# Fitting a minibinder to a HicB-like antitoxin

The starting design was a 74-residue helical minibinder set against a HicB-like antitoxin domain-containing protein from Oscillospiraceae. All structures and binding effects described here came from computation, not measurement.

Target sequence: MKLVYPVIFTEDPAGGYMAYVPDLEINTQGEDLAEAIAMARDAMGLVGIDMEDDGKPFPAPSQHVDCPTGGIVSLVDVDLVAYRSS

Starting binder: EDELVELARLFVKKGETSPLREILREAFNPDVDFEEVLEELKELREATKDPRKKKILEYLINFFERAIKLRKRR

Predicted starting complex, target first:
């Protein structure tokens, strides 16, 4: 099962990045953008496995996401089959 | 005890991952003592033998270590 969701990245004035996955309601963060992406992907994998094991349907990815000024929106993917094996 | 620690204990005790999204959502609550939560998560990790539970606890430990580090930059 492969998941793809938009993720909103915003820079924290104190440093680092906040990441929000609106369709899954996940909040996470990283020390830089690369880490914030990795942390978001991992959280999506962990949440996705939990939903899959509970037989819950996955929400459809949002097509339009409001991005705060100065923020970045990017699609992030995770392969749940590969994630279970890691 | 913090609400996050209780959710993590339920996760470990029940063997289910259902509380993970709630834990991540509540992690941005400004009333949470991140250092206390981190200490409890490390204790839970040492007590847990299930590799899947360990993976989730390690993610949460990593998350709170980052959160504490970023908070100190202020």

Binder helix 4 ran along the target, with Y59 and F63 in the middle and charged residues toward either end. From helix 2, L20 and R21 rested on target L46 and V47, while F28 met target M18, N27 and T28.

Each step modified the incumbent, the best design so far. Residues belong to the binder unless marked as the target's.

## Helix 4 and the loop before helix 2

The first step was Y59->W + L70->M. Y59 lay against target M39, D42, A43 and L46, hydrogen-bonding to target T28 and the M39 backbone; L70 touched target Q29. Relative to the start, the pair kept predicted affinity at about baseline. Both replacements preserved their packing, and the larger ring may have offset the loss of tyrosine's hydrogen bonds. Neither was retained.

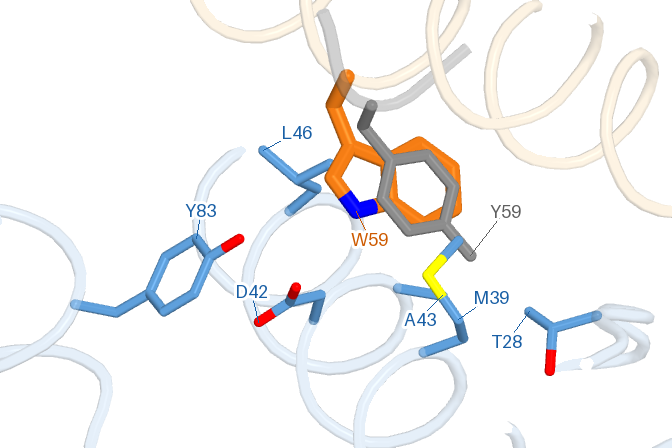
Y59->W is shown with the old side chain gray, the new one orange, and target T28, M39, D42, A43, L46 and Y83 blue. In every panel, a dashed line is a polar contact in that particular model; the discussion ignores those that don't recur across predictions.

R52->Y replaced an arginine that touched target I49 and salt-bridged target D53, close to the like-charged target R84. This mutation left predicted binding about as it was and was set aside. Tyrosine still covered target I49 and hydrogen-bonded to the target L46 backbone, perhaps compensating for the missing salt bridge.

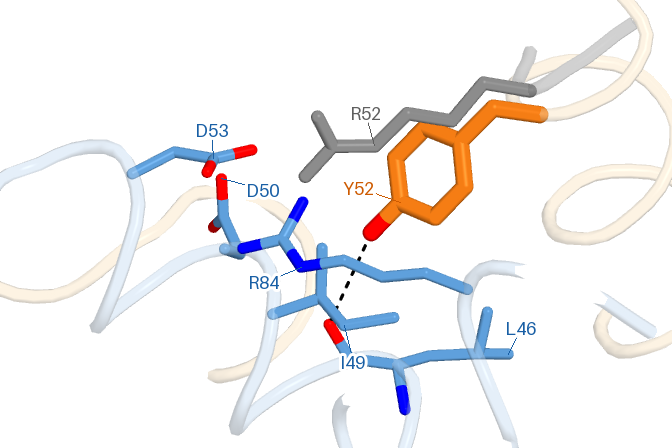
R52->Y is shown with target L46, I49, D50, D53 and R84.

Next came A8->L + T17->A. A8, in helix 1, had no steady target contact, while loop residue T17 hydrogen-bonded to target D50. The computed verdict was greatly improved binding, making this the incumbent. Neither new residue engaged the target steadily, but S18 took over the bond to target D50, and F63 and R66 gained contacts with target Q29. The binder may have settled differently, though neither mutation can be credited alone.

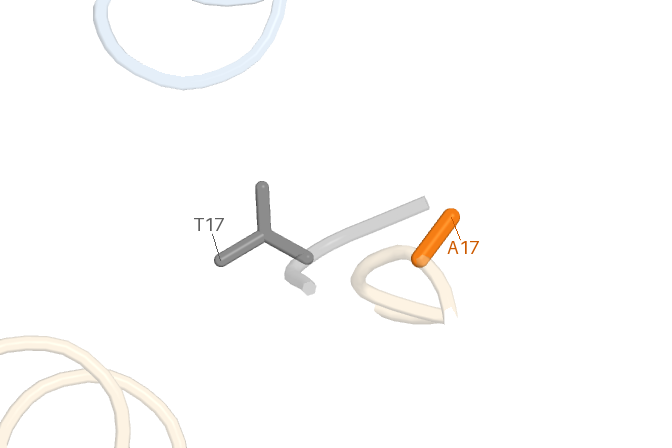
T17->A is shown with the old binder overlaid on the new pose and no target residue near enough to draw.

## The central patch and its borders

Y59->F + R66->L removed the hydroxyl from the tyrosine bonded to target T28 and M39, and replaced an arginine that touched target Q29 and paired with target E35. The modelled complex seemed more loosely bound. F59 kept the ring's packing and L66 met target Q29 and G30, but the pose shifted and S18 released target D50. The lost polar contacts plausibly contributed.

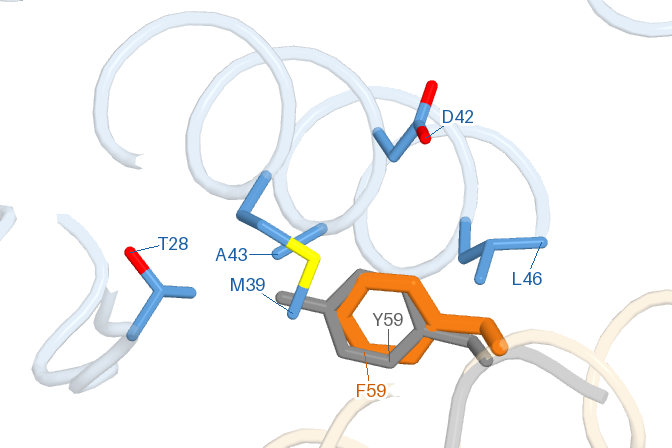
Y59->F is shown among target T28, M39, D42, A43 and L46.

K55->R + Y59->F combined the same hydroxyl removal with a change to K55, which hydrogen-bonded to target S86 and the target Y83 backbone. Where these were made, predicted affinity slipped. R55 kept those bonds and added packing, whereas F59 again lacked tyrosine's bonds. Suspicion fell on phenylalanine, which lacks tryptophan's compensating bulk, but it was never tested alone.

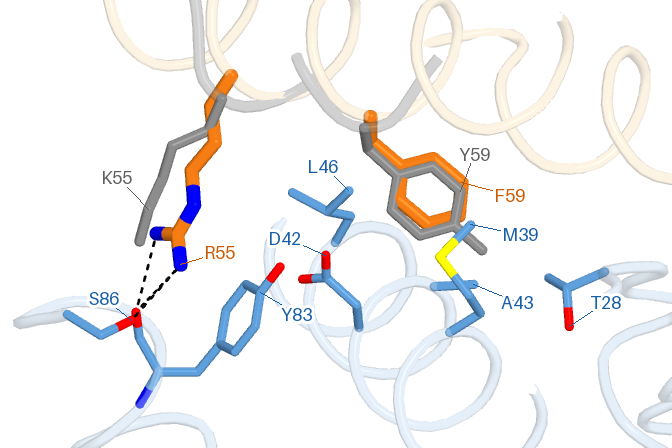
K55->R + Y59->F is shown with target T28, M39, L46, Y83 and S86.

L20->F + R21->I altered helix 2, where L20 touched target L46 and V47, and R21 touched target V47 and bonded to the target L24 backbone. For this variant, predicted binding deteriorated sharply. Neither replacement held a steady contact, and the binder moved, breaking a backbone hydrogen bond with target N27. Extra bulk or the loss of arginine's bond may have unseated the helix.

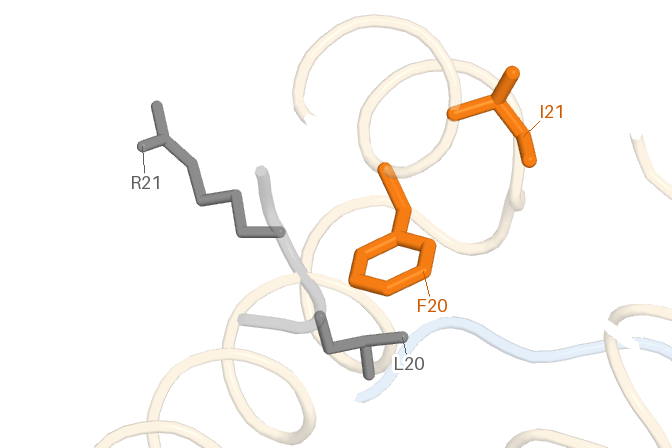
L20->F + R21->I is shown with the old binder overlaid on the new pose and no target residue within drawing range.

F63->L replaced a helix 4 residue that lay on target strand residue T28 and made a backbone hydrogen bond with target Q29. With the incumbent as baseline, it lowered predicted affinity. Leucine reached target T28 and M39, but the bond disappeared, suggesting that the flat ring seated the helix better against the strand.

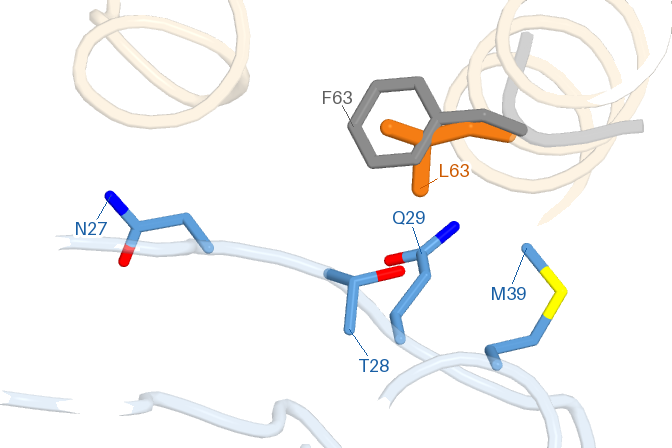
F63->L is shown beside target N27, T28, Q29 and M39.

I56->A shortened a side chain that only grazed target L46 and D50. This mutation weakened predicted binding. Alanine still brushed target L46, so direct contacts explained little. Binder L24 lost its backbone bond to target N27, hinting that isoleucine supported the binder's own shape.

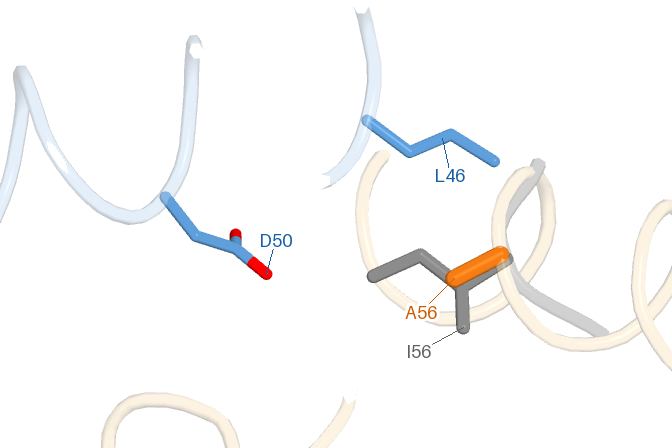
I56->A is shown near target L46 and D50.

R25->K + K55->R changed an arginine that paired with target E25 and made a backbone bond with target N27, along with the lysine bonded to target Y83 and S86. The predicted verdict was reduced binding. R55 again added packing, while K25 kept the salt bridge but lost the bond to the target strand, a possible cause. The incumbent still carried only A8->L + T17->A.

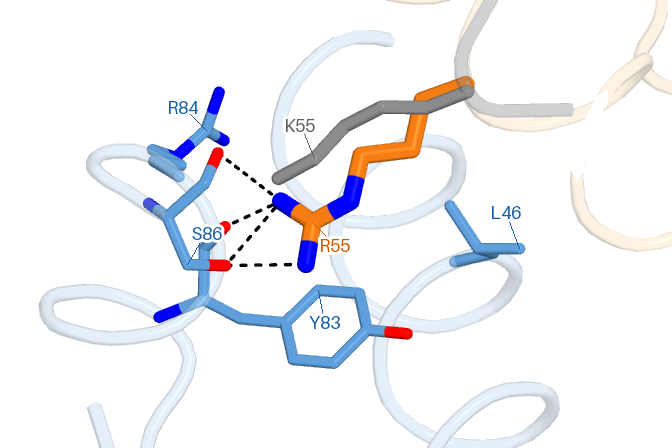
K55->R is shown with target L46, Y83, R84 and S86.

## Along the target's acidic helix

N62->R lengthened a helix 4 residue that scarcely reached target M39. With it, the modelled complex seemed more tightly bound, and it became the incumbent. R62 formed a salt bridge with target D42, probably because arginine supplied the reach and charge that asparagine lacked.

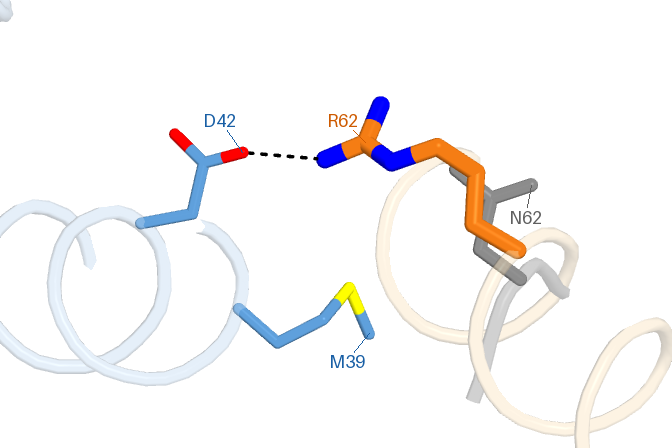
N62->R is shown beside target M39 and D42.

R52->N + A67->Y replaced the arginine on target I49 and D53 and an alanine that skimmed target Q29. With these in place, computed affinity fell steeply. Y67 leaned on target Q29, but N52 made no steady contact, apparently too short to cover target I49 as arginine and tyrosine had.

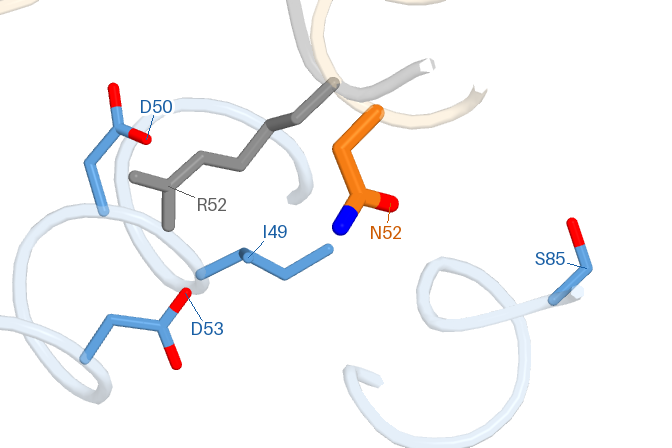
R52->N is shown with target I49, D50, D53 and S85.

L20->M exchanged the leucine resting on target L46. For this variant, binding was predicted to deteriorate. Methionine touched both target A43 and L46, so its own contacts did not explain the decline. Its flexibility may have carried a cost, and R66 also lost a salt bridge with target E31.

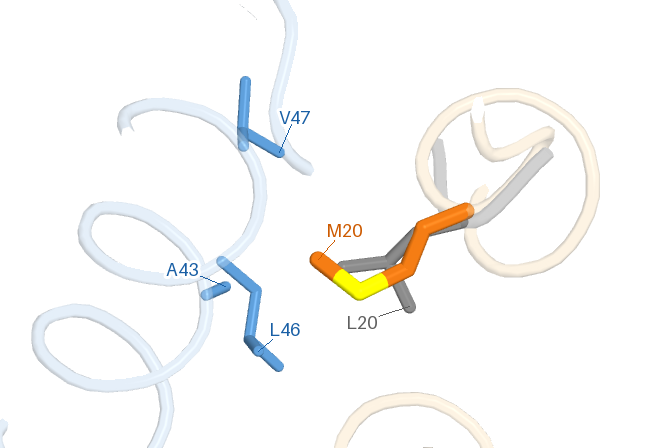
L20->M is shown against target A43, L46 and V47.

S18->E + R52->A changed a loop serine, by then only brushing target D50, and the arginine on target I49 and D53. Against the incumbent, the pair greatly lowered predicted affinity. E18 found a salt bridge with target K56, but A52 lost hold of the target, again suggesting that position 52 needed a large side chain.

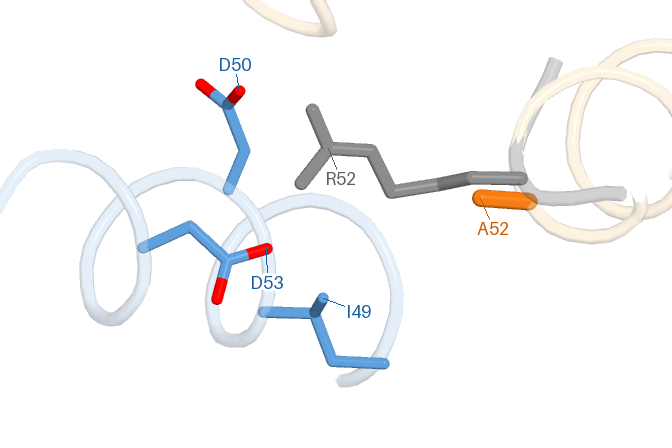
R52->A is shown with target I49, D50 and D53.

K55->R + R66->L came next. In this incumbent, K55 touched target L46 and Y83 and bonded to target S86, while R66 paired with target E31 and E35. The mutations strengthened predicted binding, and both were carried forward. R55 added a bond to the target Y83 backbone, L66 settled on target E35 and M39, and R62 also met target M39.

Nonpolar packing around that methionine may have outweighed the lost salt bridges. Both mutations had appeared in losing pairs, so their partners or the arrival of R62 probably mattered.

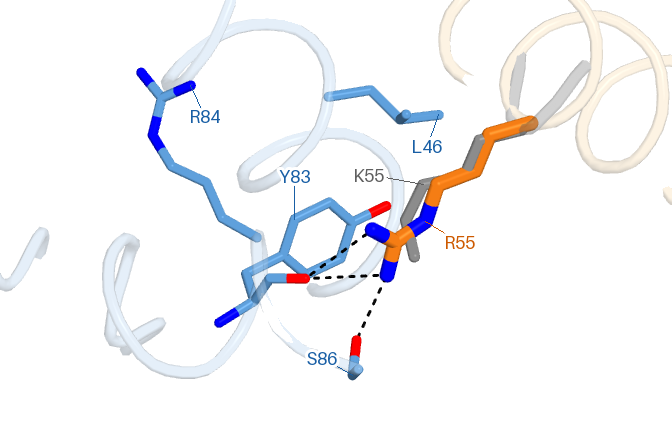
K55->R is shown among target L46, Y83, R84 and S86.

## The binder's loop and contact helices

E16->L + R52->K altered a loop residue without steady target contact and the arginine that now touched target I49 and paired with target D50 and D53. The computed verdict was greatly reduced binding. No reliable pose emerged, so contacts could not explain it, but preserving the charge at position 52 was not enough in this pair.

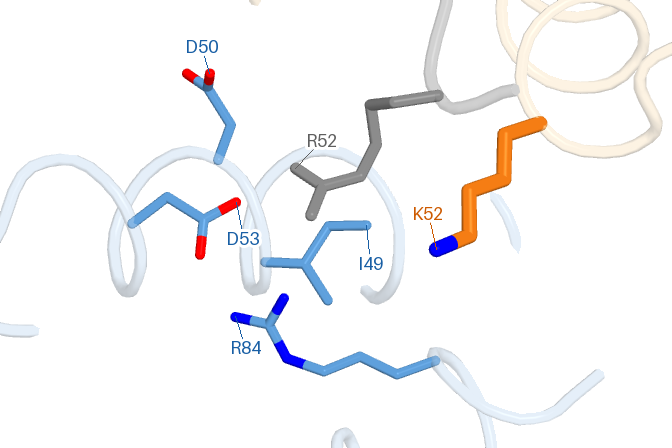
R52->K is shown with target I49, D50, D53 and R84.

E16->L + R21->I joined that loop change to one at R21, which lay on target I26 and V47 and bonded to the target L24 backbone. The modelled complex seemed far more loosely bound. L16 made no steady contact, and I21 retained only target V47. Isoleucine's side chain cannot hydrogen-bond, a plausible cause, although E16->L could have contributed to both of these losses.

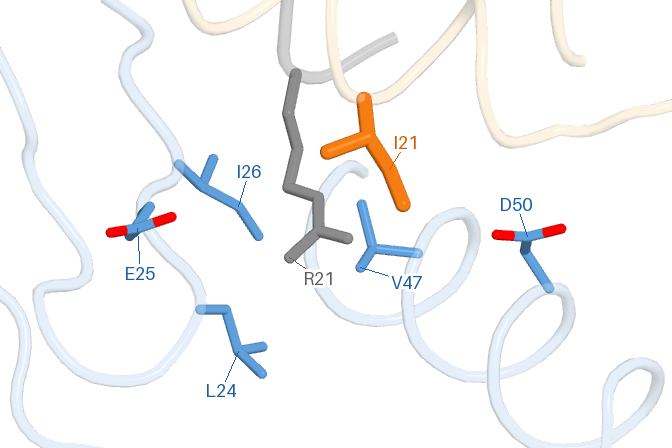
R21->I is shown with target L24, E25, I26, V47 and D50.

L20->F + F63->L swapped the leucine on target L46 and the phenylalanine on target T28, Q29 and M39. Where this swap was made, predicted affinity dropped sharply. The binder could not be placed with confidence, leaving no contacts to interpret, though F63->L had already fared poorly alone.

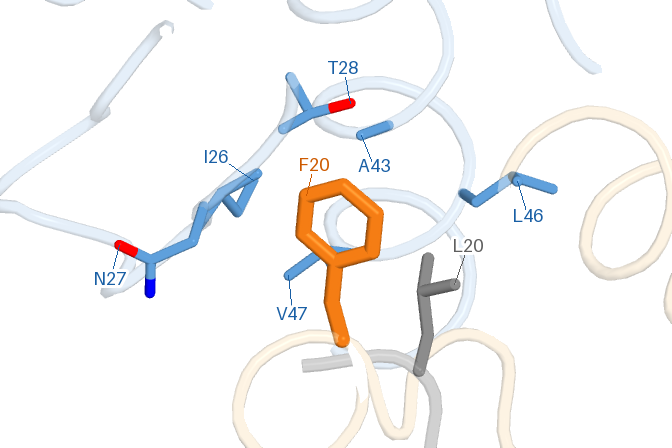
L20->F is shown with the variant overlaid on the earlier pose, beside target I26, N27, T28, A43, L46 and V47.

## The whole interface

The best design carried A8->L + T17->A + K55->R + N62->R + R66->L. It had a confidently modelled interface and was predicted to bind far better than the start.

Final binder: EDELVELLRLFVKKGEASPLREILREAFNPDVDFEEVLEELKELREATKDPRKKRILEYLIRFFELAIKLRKRR

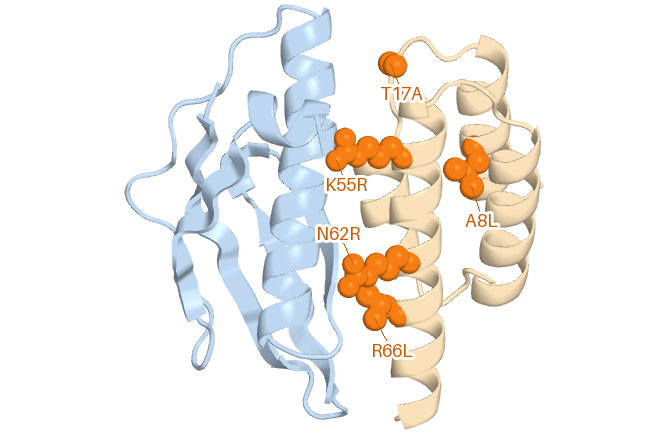
The final complex is shown with the target pale blue, the binder pale orange and the changed side chains as orange spheres.

The predictions favored a closely fitted, largely nonpolar center: leucine at 20 on target L46, phenylalanine at 63 against the target strand, and isoleucine at 56 in support. Position 59 suited a hydrogen-bonding tyrosine, with tryptophan tolerated. F28 also contacted the target but was never varied.

Around that center, they favored long side chains: arginine at 21 reaching the target backbone, arginine or tyrosine at 52 covering target I49, and arginine at 62 near target M39 and D42. L8 with A17, and R55 with L66, earned their places as pairs.

The predictions argued against shrinking positions 56 or 63 and against replacing L20. Less certainly, since these came only in pairs, they disfavored short residues or lysine at 52, phenylalanine at 59, isoleucine at 21, lysine at 25 and leucine at 16.